The binder covers a mostly helical surface of a DUF6514 family protein from Fournierella sp., where leucines, a methionine and aromatic side chains lie among glutamines and glutamates. It is a 94-residue minibinder that lays its third helix along this surface, with the first and fourth helices touching on either side. Every structure and outcome here is computed, not measured.

Target sequence: MKQGKIALPGQMWQYEAVEERVTRPDLGEYATWGLRVRTAEGNVILHDVSVERHFVEQLAGLLNDQQLEPVHLEEMVNEFMSYPEELEKALAKAQAEKI

Starting binder: GITLEELKEIFENIRKKVLGFSKDDAEEYISAIEDRSELVVDLVKVIMYRYNAEAELERVESPEQREFLEEEIEEFEEYEELYQKRKEELEAAQ

Computed backbone of the complex, before any changes:
């Protein structure tokens, strides 16, 4: 209304990590991170991308650098954002097997 | 600490999700991409692989593990260069 944002030259989409709080019956309340993309038409948020803040921040920075088209965001995250989680799970499993 | 074999298995599993080509076919595969949006999805995955390898390089304890990760990083930097070159070509062609 009174003030609108003007898109910066050379940047069509802006991605950022957003902290969210989630409540689960078996886990209680914890922090997780989603991705927000700002477009000329408004904001779109992909919720609960990862509990690991730095992975989501790295991803947001990368998407800004490469200017990923938002239509691909959900597919890319669903299919391929598992690999930081796979690495963490494998490391945790290896540590647990050491008594 | 994980073993070298466990480390290789983890990254091989991730690698299978990231790459649609073998090393020998990389230039042919990447140069054939016609859609910028599709290319950027691939490029993001390749860069994320390298970020994971770099993060793990900071944690590993043995020279063998470091050498493995350094080789993975170098290989994927080559793929990134091919993707960036193709991205520039597609952006210029519009």
């Amino acid at each position: 209304m009174k003030q609108g944002k003007i898109a910066l030259p050379g940047q069509m989409w802006q991605y950022e990590a957003v902290e969210e709080r989630v409540t689960r019956p078996d886990l209680g309340e914890y922090a997780t991170w989603g991705l927000r993309v700002r477009t000329a038409e408004g904001n779109v948020i992909l919720h609960d991308v990862s509990v690991e803040r730095h992975f989501v921040e790295q991803l947001a920075g990368l998407l800004n650098d490469q200017q990923l088209e938002p239509v691909h965001l959900e597919e890319m995250v669903n299919e391929f954002m598992s690999y930081p989680e796979e690495l963490e799970k494998a490391l945790a499993k290896a540590q647990a097997e050491k008594i | 600490g994980i073993t070298l074999e466990e480390l290789k298995e983890i990254f091989e599993n991730i690698r299978k999700k990231v790459l649609g080509f073998s090393k020998d076919d990389a230039e042919e595969y990447i140069s054939a991409i016609e859609d910028r949006s599709e290319l950027v999805v691939d490029l993001v995955k390749v860069i994320m692989y390298r970020y994971n390898a770099e993060a793990e390089l900071e944690r590993v304890e043995s020279p063998e593990q470091r050498e493995f990760l350094e080789e993975e990083i170098e290989e994927f930097e080559e793929y990134e260069e091919l993707y960036q070159k193709r991205k520039e070509e597609l952006e210029a062609a519009q």

All mutations are in the binder. Each candidate is built from the current lead and compared with it, beginning with the starting design.

Does K45H, in helix 3, help, hurt or leave predicted binding unchanged?

Result: It is about neutral. Binder K45 only grazes target Y83, whereas the histidine rests against target M76 and hydrogen bonds to E79. Binder M48 also reaches target M76, and binder Y51 reaches target L62. These added contacts bring no clear gain, so the lead stays.

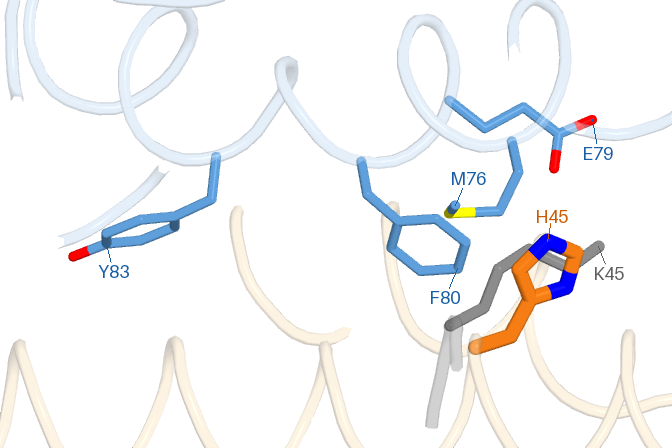
K45H near target M76, E79, F80 and Y83, with the old side chain gray, the new one orange and the target's residues blue. The close-ups each come from a single predicted structure, whose polar contacts are dashed; the text goes by what most predictions agree on, which may be fewer bonds.

Is the target expected to be held less tightly after R59L in helix 3 and K87E in helix 4?

Result: Yes, much less tightly, and the pair is dropped. The new leucine packs against target L91, which the arginine hardly reached. However, binder K87 had a hydrogen bond to the backbone of target Q66, and the glutamate makes no lasting contact. The binder shifts, and its K17 loses a salt bridge to target E86. Glutamate cannot donate a hydrogen bond to a backbone carbonyl, which may matter, though the two effects cannot be separated.

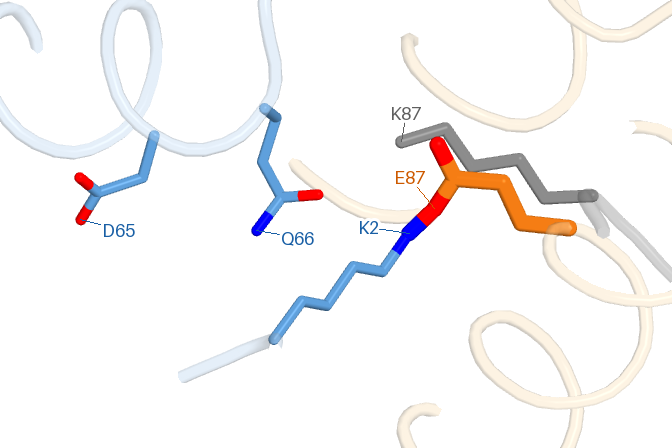
K87E with target K2, D65 and Q66.

How about I10V in helix 1: a good or bad idea for binding?

Result: A good idea, since predicted affinity rises. The isoleucine touches target L87 and A90, while valine, one carbon smaller, keeps L87 and lets go of A90. A smaller hydrophobic side chain may let the helix settle more comfortably, but the contacts alone do not explain the gain. I10V is carried forward in the new lead.

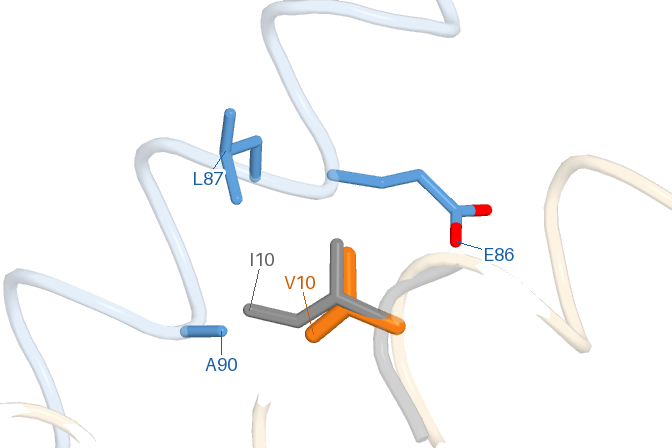
I10V beside target E86, L87 and A90.

Does R59K, in helix 3, strengthen the binder's modelled hold on the target?

Result: No, it stays roughly where it was. In the current lead, binder R59 forms a salt bridge with target E88. Lysine keeps the positive charge but finds no regular partner, so that bridge seems to contribute little. The lead keeps its arginine.

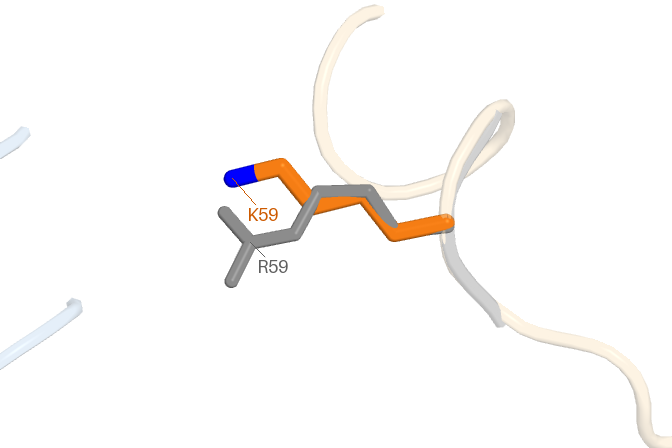
R59K, with the old binder laid onto the new pose and no target residue near enough to draw.

How would you rate E88N in the binder's helix 4: helpful, harmful or neutral?

Result: Neutral, by prediction. Neither the glutamate nor the asparagine stays in touch with the target, which probably explains why removing the charge matters so little. The mutation is not kept.

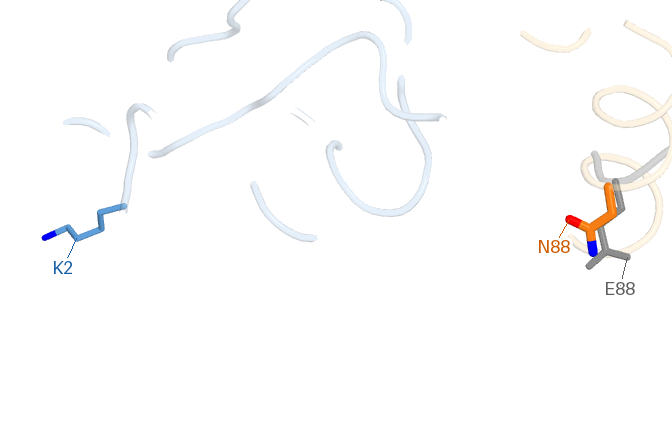
E88N with target K2.

Will N52D in helix 3, together with E91F in helix 4, loosen predicted binding?

Result: Yes, by a wide margin. Binder N52 lies against target Y83, but the aspartate only brushes F80 and P84. Binder position 91 has no steady contact before or after. The binder moves, losing the hydrogen bonds from its R36 to the backbone of target Q66 and Q67, and the packing of its I47 on Q66. A negative charge beside aromatic rings is a plausible cause, although E91F could share the blame. Neither is kept.

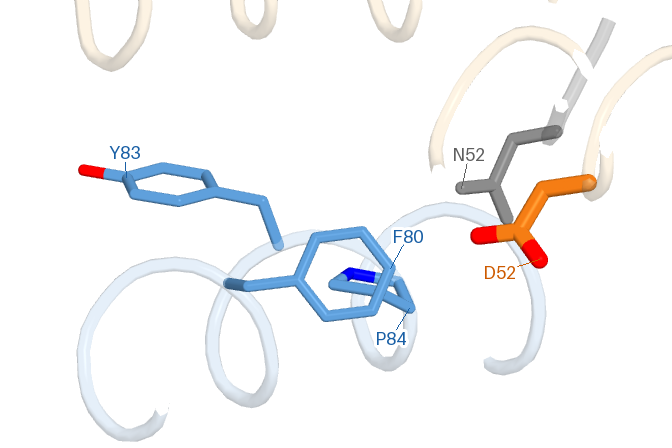
N52D among target F80, Y83 and P84.

Are K45L and Y51H, both in helix 3, a good idea for binding?

Result: A bad idea, as computed affinity falls steeply. In the lead's model, binder K45 makes a salt bridge with target E75 and touches M76 and E79, while binder Y51 lies on target Q58. Afterward the binder docks differently: the leucine meets target Q66, and the histidine packs against H72 and E75 and hydrogen bonds to H72. These new partners reflect a rearranged complex, and neither mutation can be singled out. The lead stands.

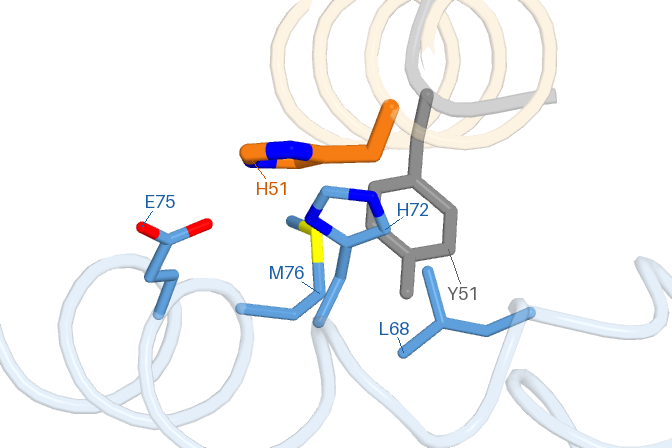
Y51H with target L68, H72, E75 and M76, the old binder laid onto the new pose.

Do R36K in helix 3 and E91I in helix 4 give a firmer predicted grip?

Result: No, the grip is much the same, and the lead is unchanged. Binder R36 hydrogen bonds to the backbone of target Q66 and Q67, whereas lysine has no stable contact. Binder position 91 again stays clear of the target. The arginine's bonds appear dispensable here, though new packing of binder E6 on target A94 and binder M48 on target E79 may compensate.

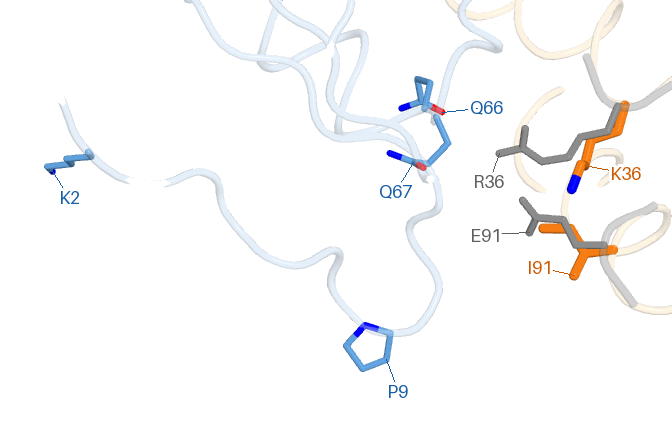
R36K and E91I with target K2, P9, Q66 and Q67.

Does S37Q, in helix 3, help, hurt or make no difference?

Result: It hurts predicted binding greatly and is discarded. Binder S37 hydrogen bonds to target E69 and H72. The longer glutamine packs against both and bonds to the backbone of Q67 and E69. Meanwhile binder R36 loses its backbone bonds and binder I47 leaves target Q66. The likely lesson is that serine fits a close approach to this target loop, and a longer side chain disturbs its neighbors even while making contacts of its own.

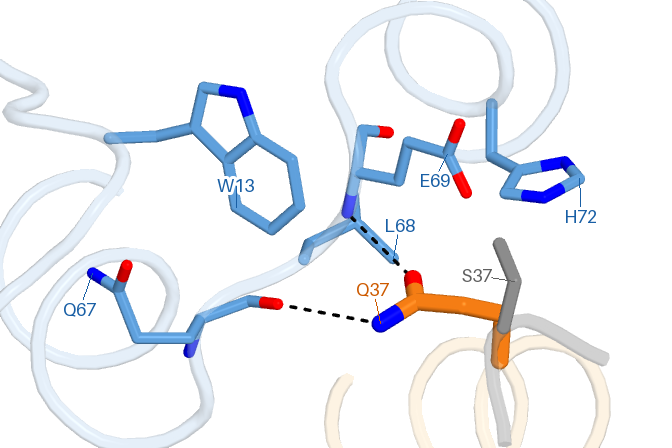
S37Q near target Q67, L68, E69 and H72.

Will the target be bound less tightly after V40L in helix 3?

Result: Yes, far less tightly in the model. Binder V40 nestles against target Q66 and L68, yet the larger leucine scarcely reaches either. The binder shifts, its L43 comes off target Q66, and its R36 again loses the backbone bonds. This spot seems sized for a compact, branched side chain, so the lead keeps valine.

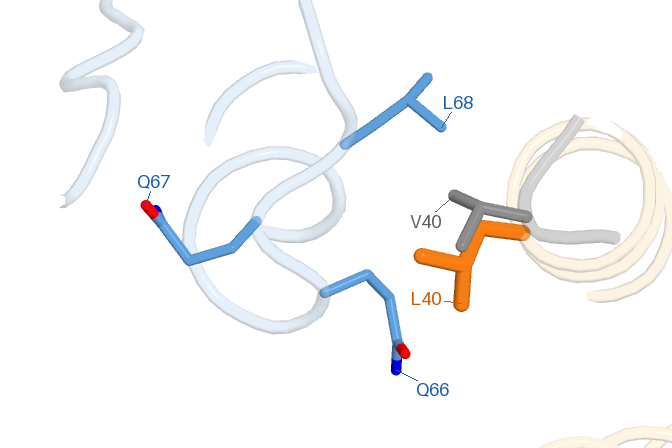
V40L next to target Q66, Q67 and L68.

What about M48L with R59L, both in helix 3: good idea or bad?

Result: Bad, because expected affinity drops. Binder M48 spans target L62, F80 and Y83. Leucine keeps L62 and F80 but trades Y83 for target L59 as the binder shifts. At binder position 59, the salt bridge to target E88 disappears. Since R59K lost that bridge harmlessly, methionine's flexible reach may be the more important loss. Still, both candidates containing R59L fare worse, so it remains a suspect. The pair is set aside.

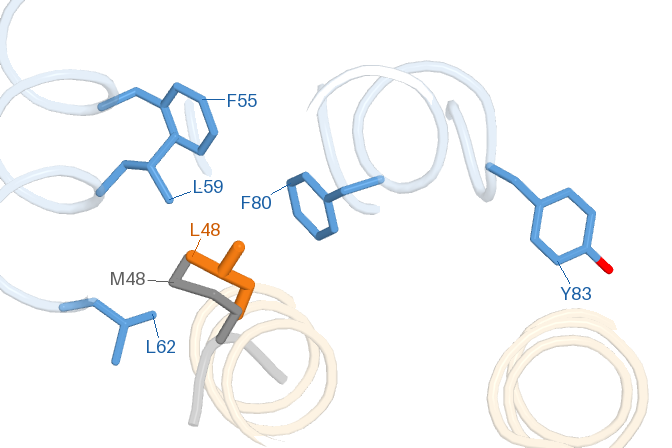
M48L among target F55, L59, L62, F80 and Y83.

Do I47Y in helix 3 and E91T in helix 4 strengthen the binder's hold?

Result: No, the predicted hold becomes much weaker, and both are dropped. Binder I47 touches target L62 and Q66, but tyrosine retains only L62, and binder R36 loses its backbone bonds. The threonine makes no steady target contact. A bulky ring at position 47 is the likelier problem, though it is not tested alone.

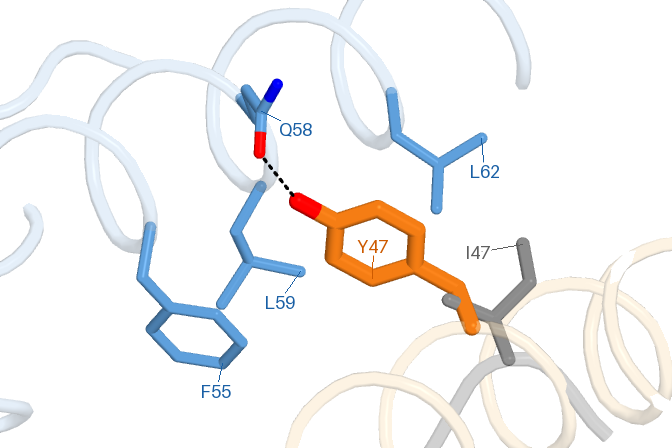
I47Y with target F55, Q58, L59 and L62, the old binder laid onto the new pose.

How does L7N in helix 1 rate: helpful, harmful or neutral?

Result: Harmful to predicted binding, so it is not kept. Binder L7 just skims target L87, and asparagine loses even that. So faint a contact hardly explains the decline. Leucine may also support the binder's own fold, a role that suits polar, less helix-friendly asparagine poorly.

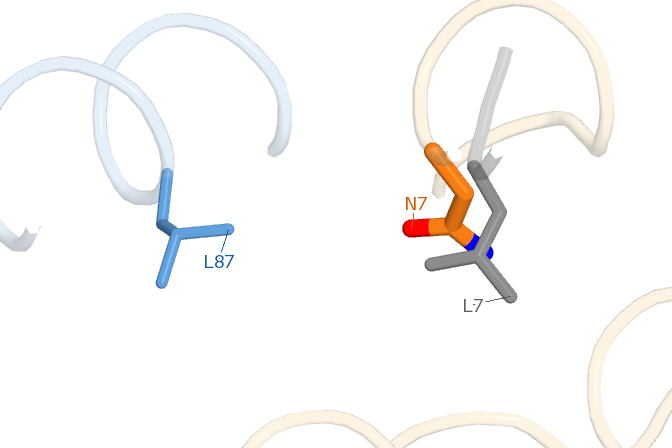
L7N beside target L87.

Is binding expected to loosen with E56I in helix 3?

Result: No, it is about equally tight. Both glutamate and isoleucine rest on target L87. Binder I14 also gains L87, binder I2 gains target A94, and binder K45 forms a salt bridge with target E79. A more hydrophobic neighbor for L87 evidently offers little, and the lead remains.

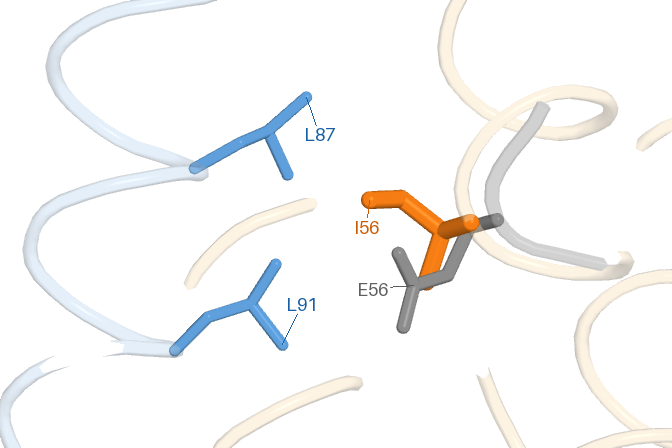
E56I near target L87 and L91.

Are A55K and E56S, side by side in helix 3, a good or bad idea?

Result: A good idea, with higher predicted affinity. Binder A55 has no regular target contact, while the lysine comes just within reach of target E52. Serine at position 56 keeps only a trace of the glutamate's contact with target L87. Elsewhere, binder I2 gains target A90, binder M48 gains target E79, and binder R59 gains target L91. A more positive binder may suit this glutamate-rich surface, and the small serine may let its neighbors approach, but neither mutation earns the credit alone. Both join I10V in the lead.

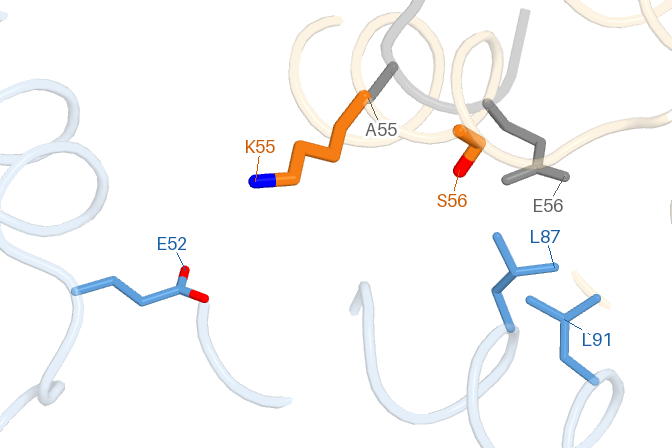
A55K and E56S with target E52, L87 and L91.

Does I2M, in the binder's opening loop, strengthen its modelled hold?

Result: No, the hold weakens, and isoleucine stays. Both side chains pack against target A90 and L91, so the local contacts do not explain the difference. Farther away, binder V10 loses target E86 and binder M48 loses target E79 and Y83, although binder K17 and K45 gain contacts. The branched isoleucine may position this end of the binder better.

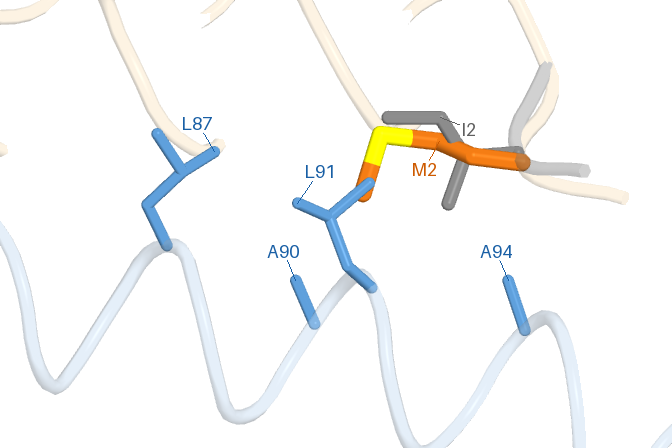
I2M among target L87, A90, L91 and A94.

The best design overall carries I10V, A55K and E56S. It is predicted to bind far better than the starting design, and its interface is modelled with confidence.

Final binder: GITLEELKEVFENIRKKVLGFSKDDAEEYISAIEDRSELVVDLVKVIMYRYNAEKSLERVESPEQREFLEEEIEEFEEYEELYQKRKEELEAAQ

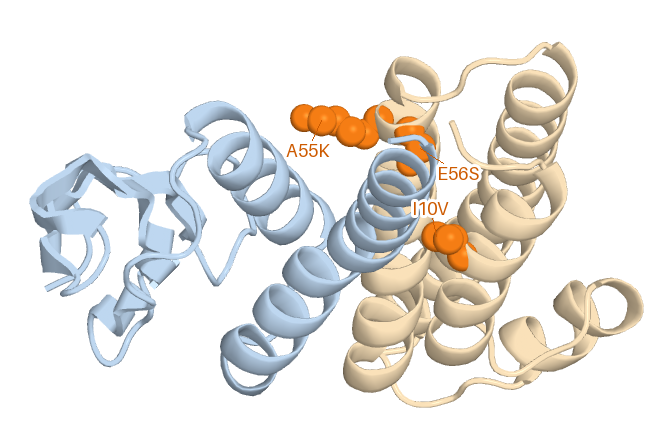
The whole final complex, with the target pale blue, the binder pale orange and the side chains that differ from the start as orange spheres.

The predictions favor a closely fitted hydrophobic face on helix 3. Binder V40, V41, L43, V44, I47 and M48 cover target L62, L63, Q66, L68, H72, M76, F80 and Y83, with binder Y51 and N52 continuing the patch. Position 40 prefers compact valine to leucine, and position 37 prefers a short hydrogen-bonding serine to glutamine beside target E69 and H72. Paired mutations suggest, less firmly, keeping isoleucine at 47, methionine at 48, tyrosine at 51 and an uncharged residue at 52.

On one flank, binder Q84 and K87 hydrogen bond to target Q66, and reversing the charge at 87 looks risky. On the other, binder I2, V10, I14 and V18 cover the target from Y83 to L91, with isoleucine favored at 2, leucine at 7 and valine at 10. The K55 and S56 pair is favored as a unit. Binder positions 36, 45 and 59 tolerate the conservative replacements tried, as does position 88. Above all, the predictions argue against extra bulk near target Q66 and its adjoining loop, and against assuming that more contacts mean tighter binding.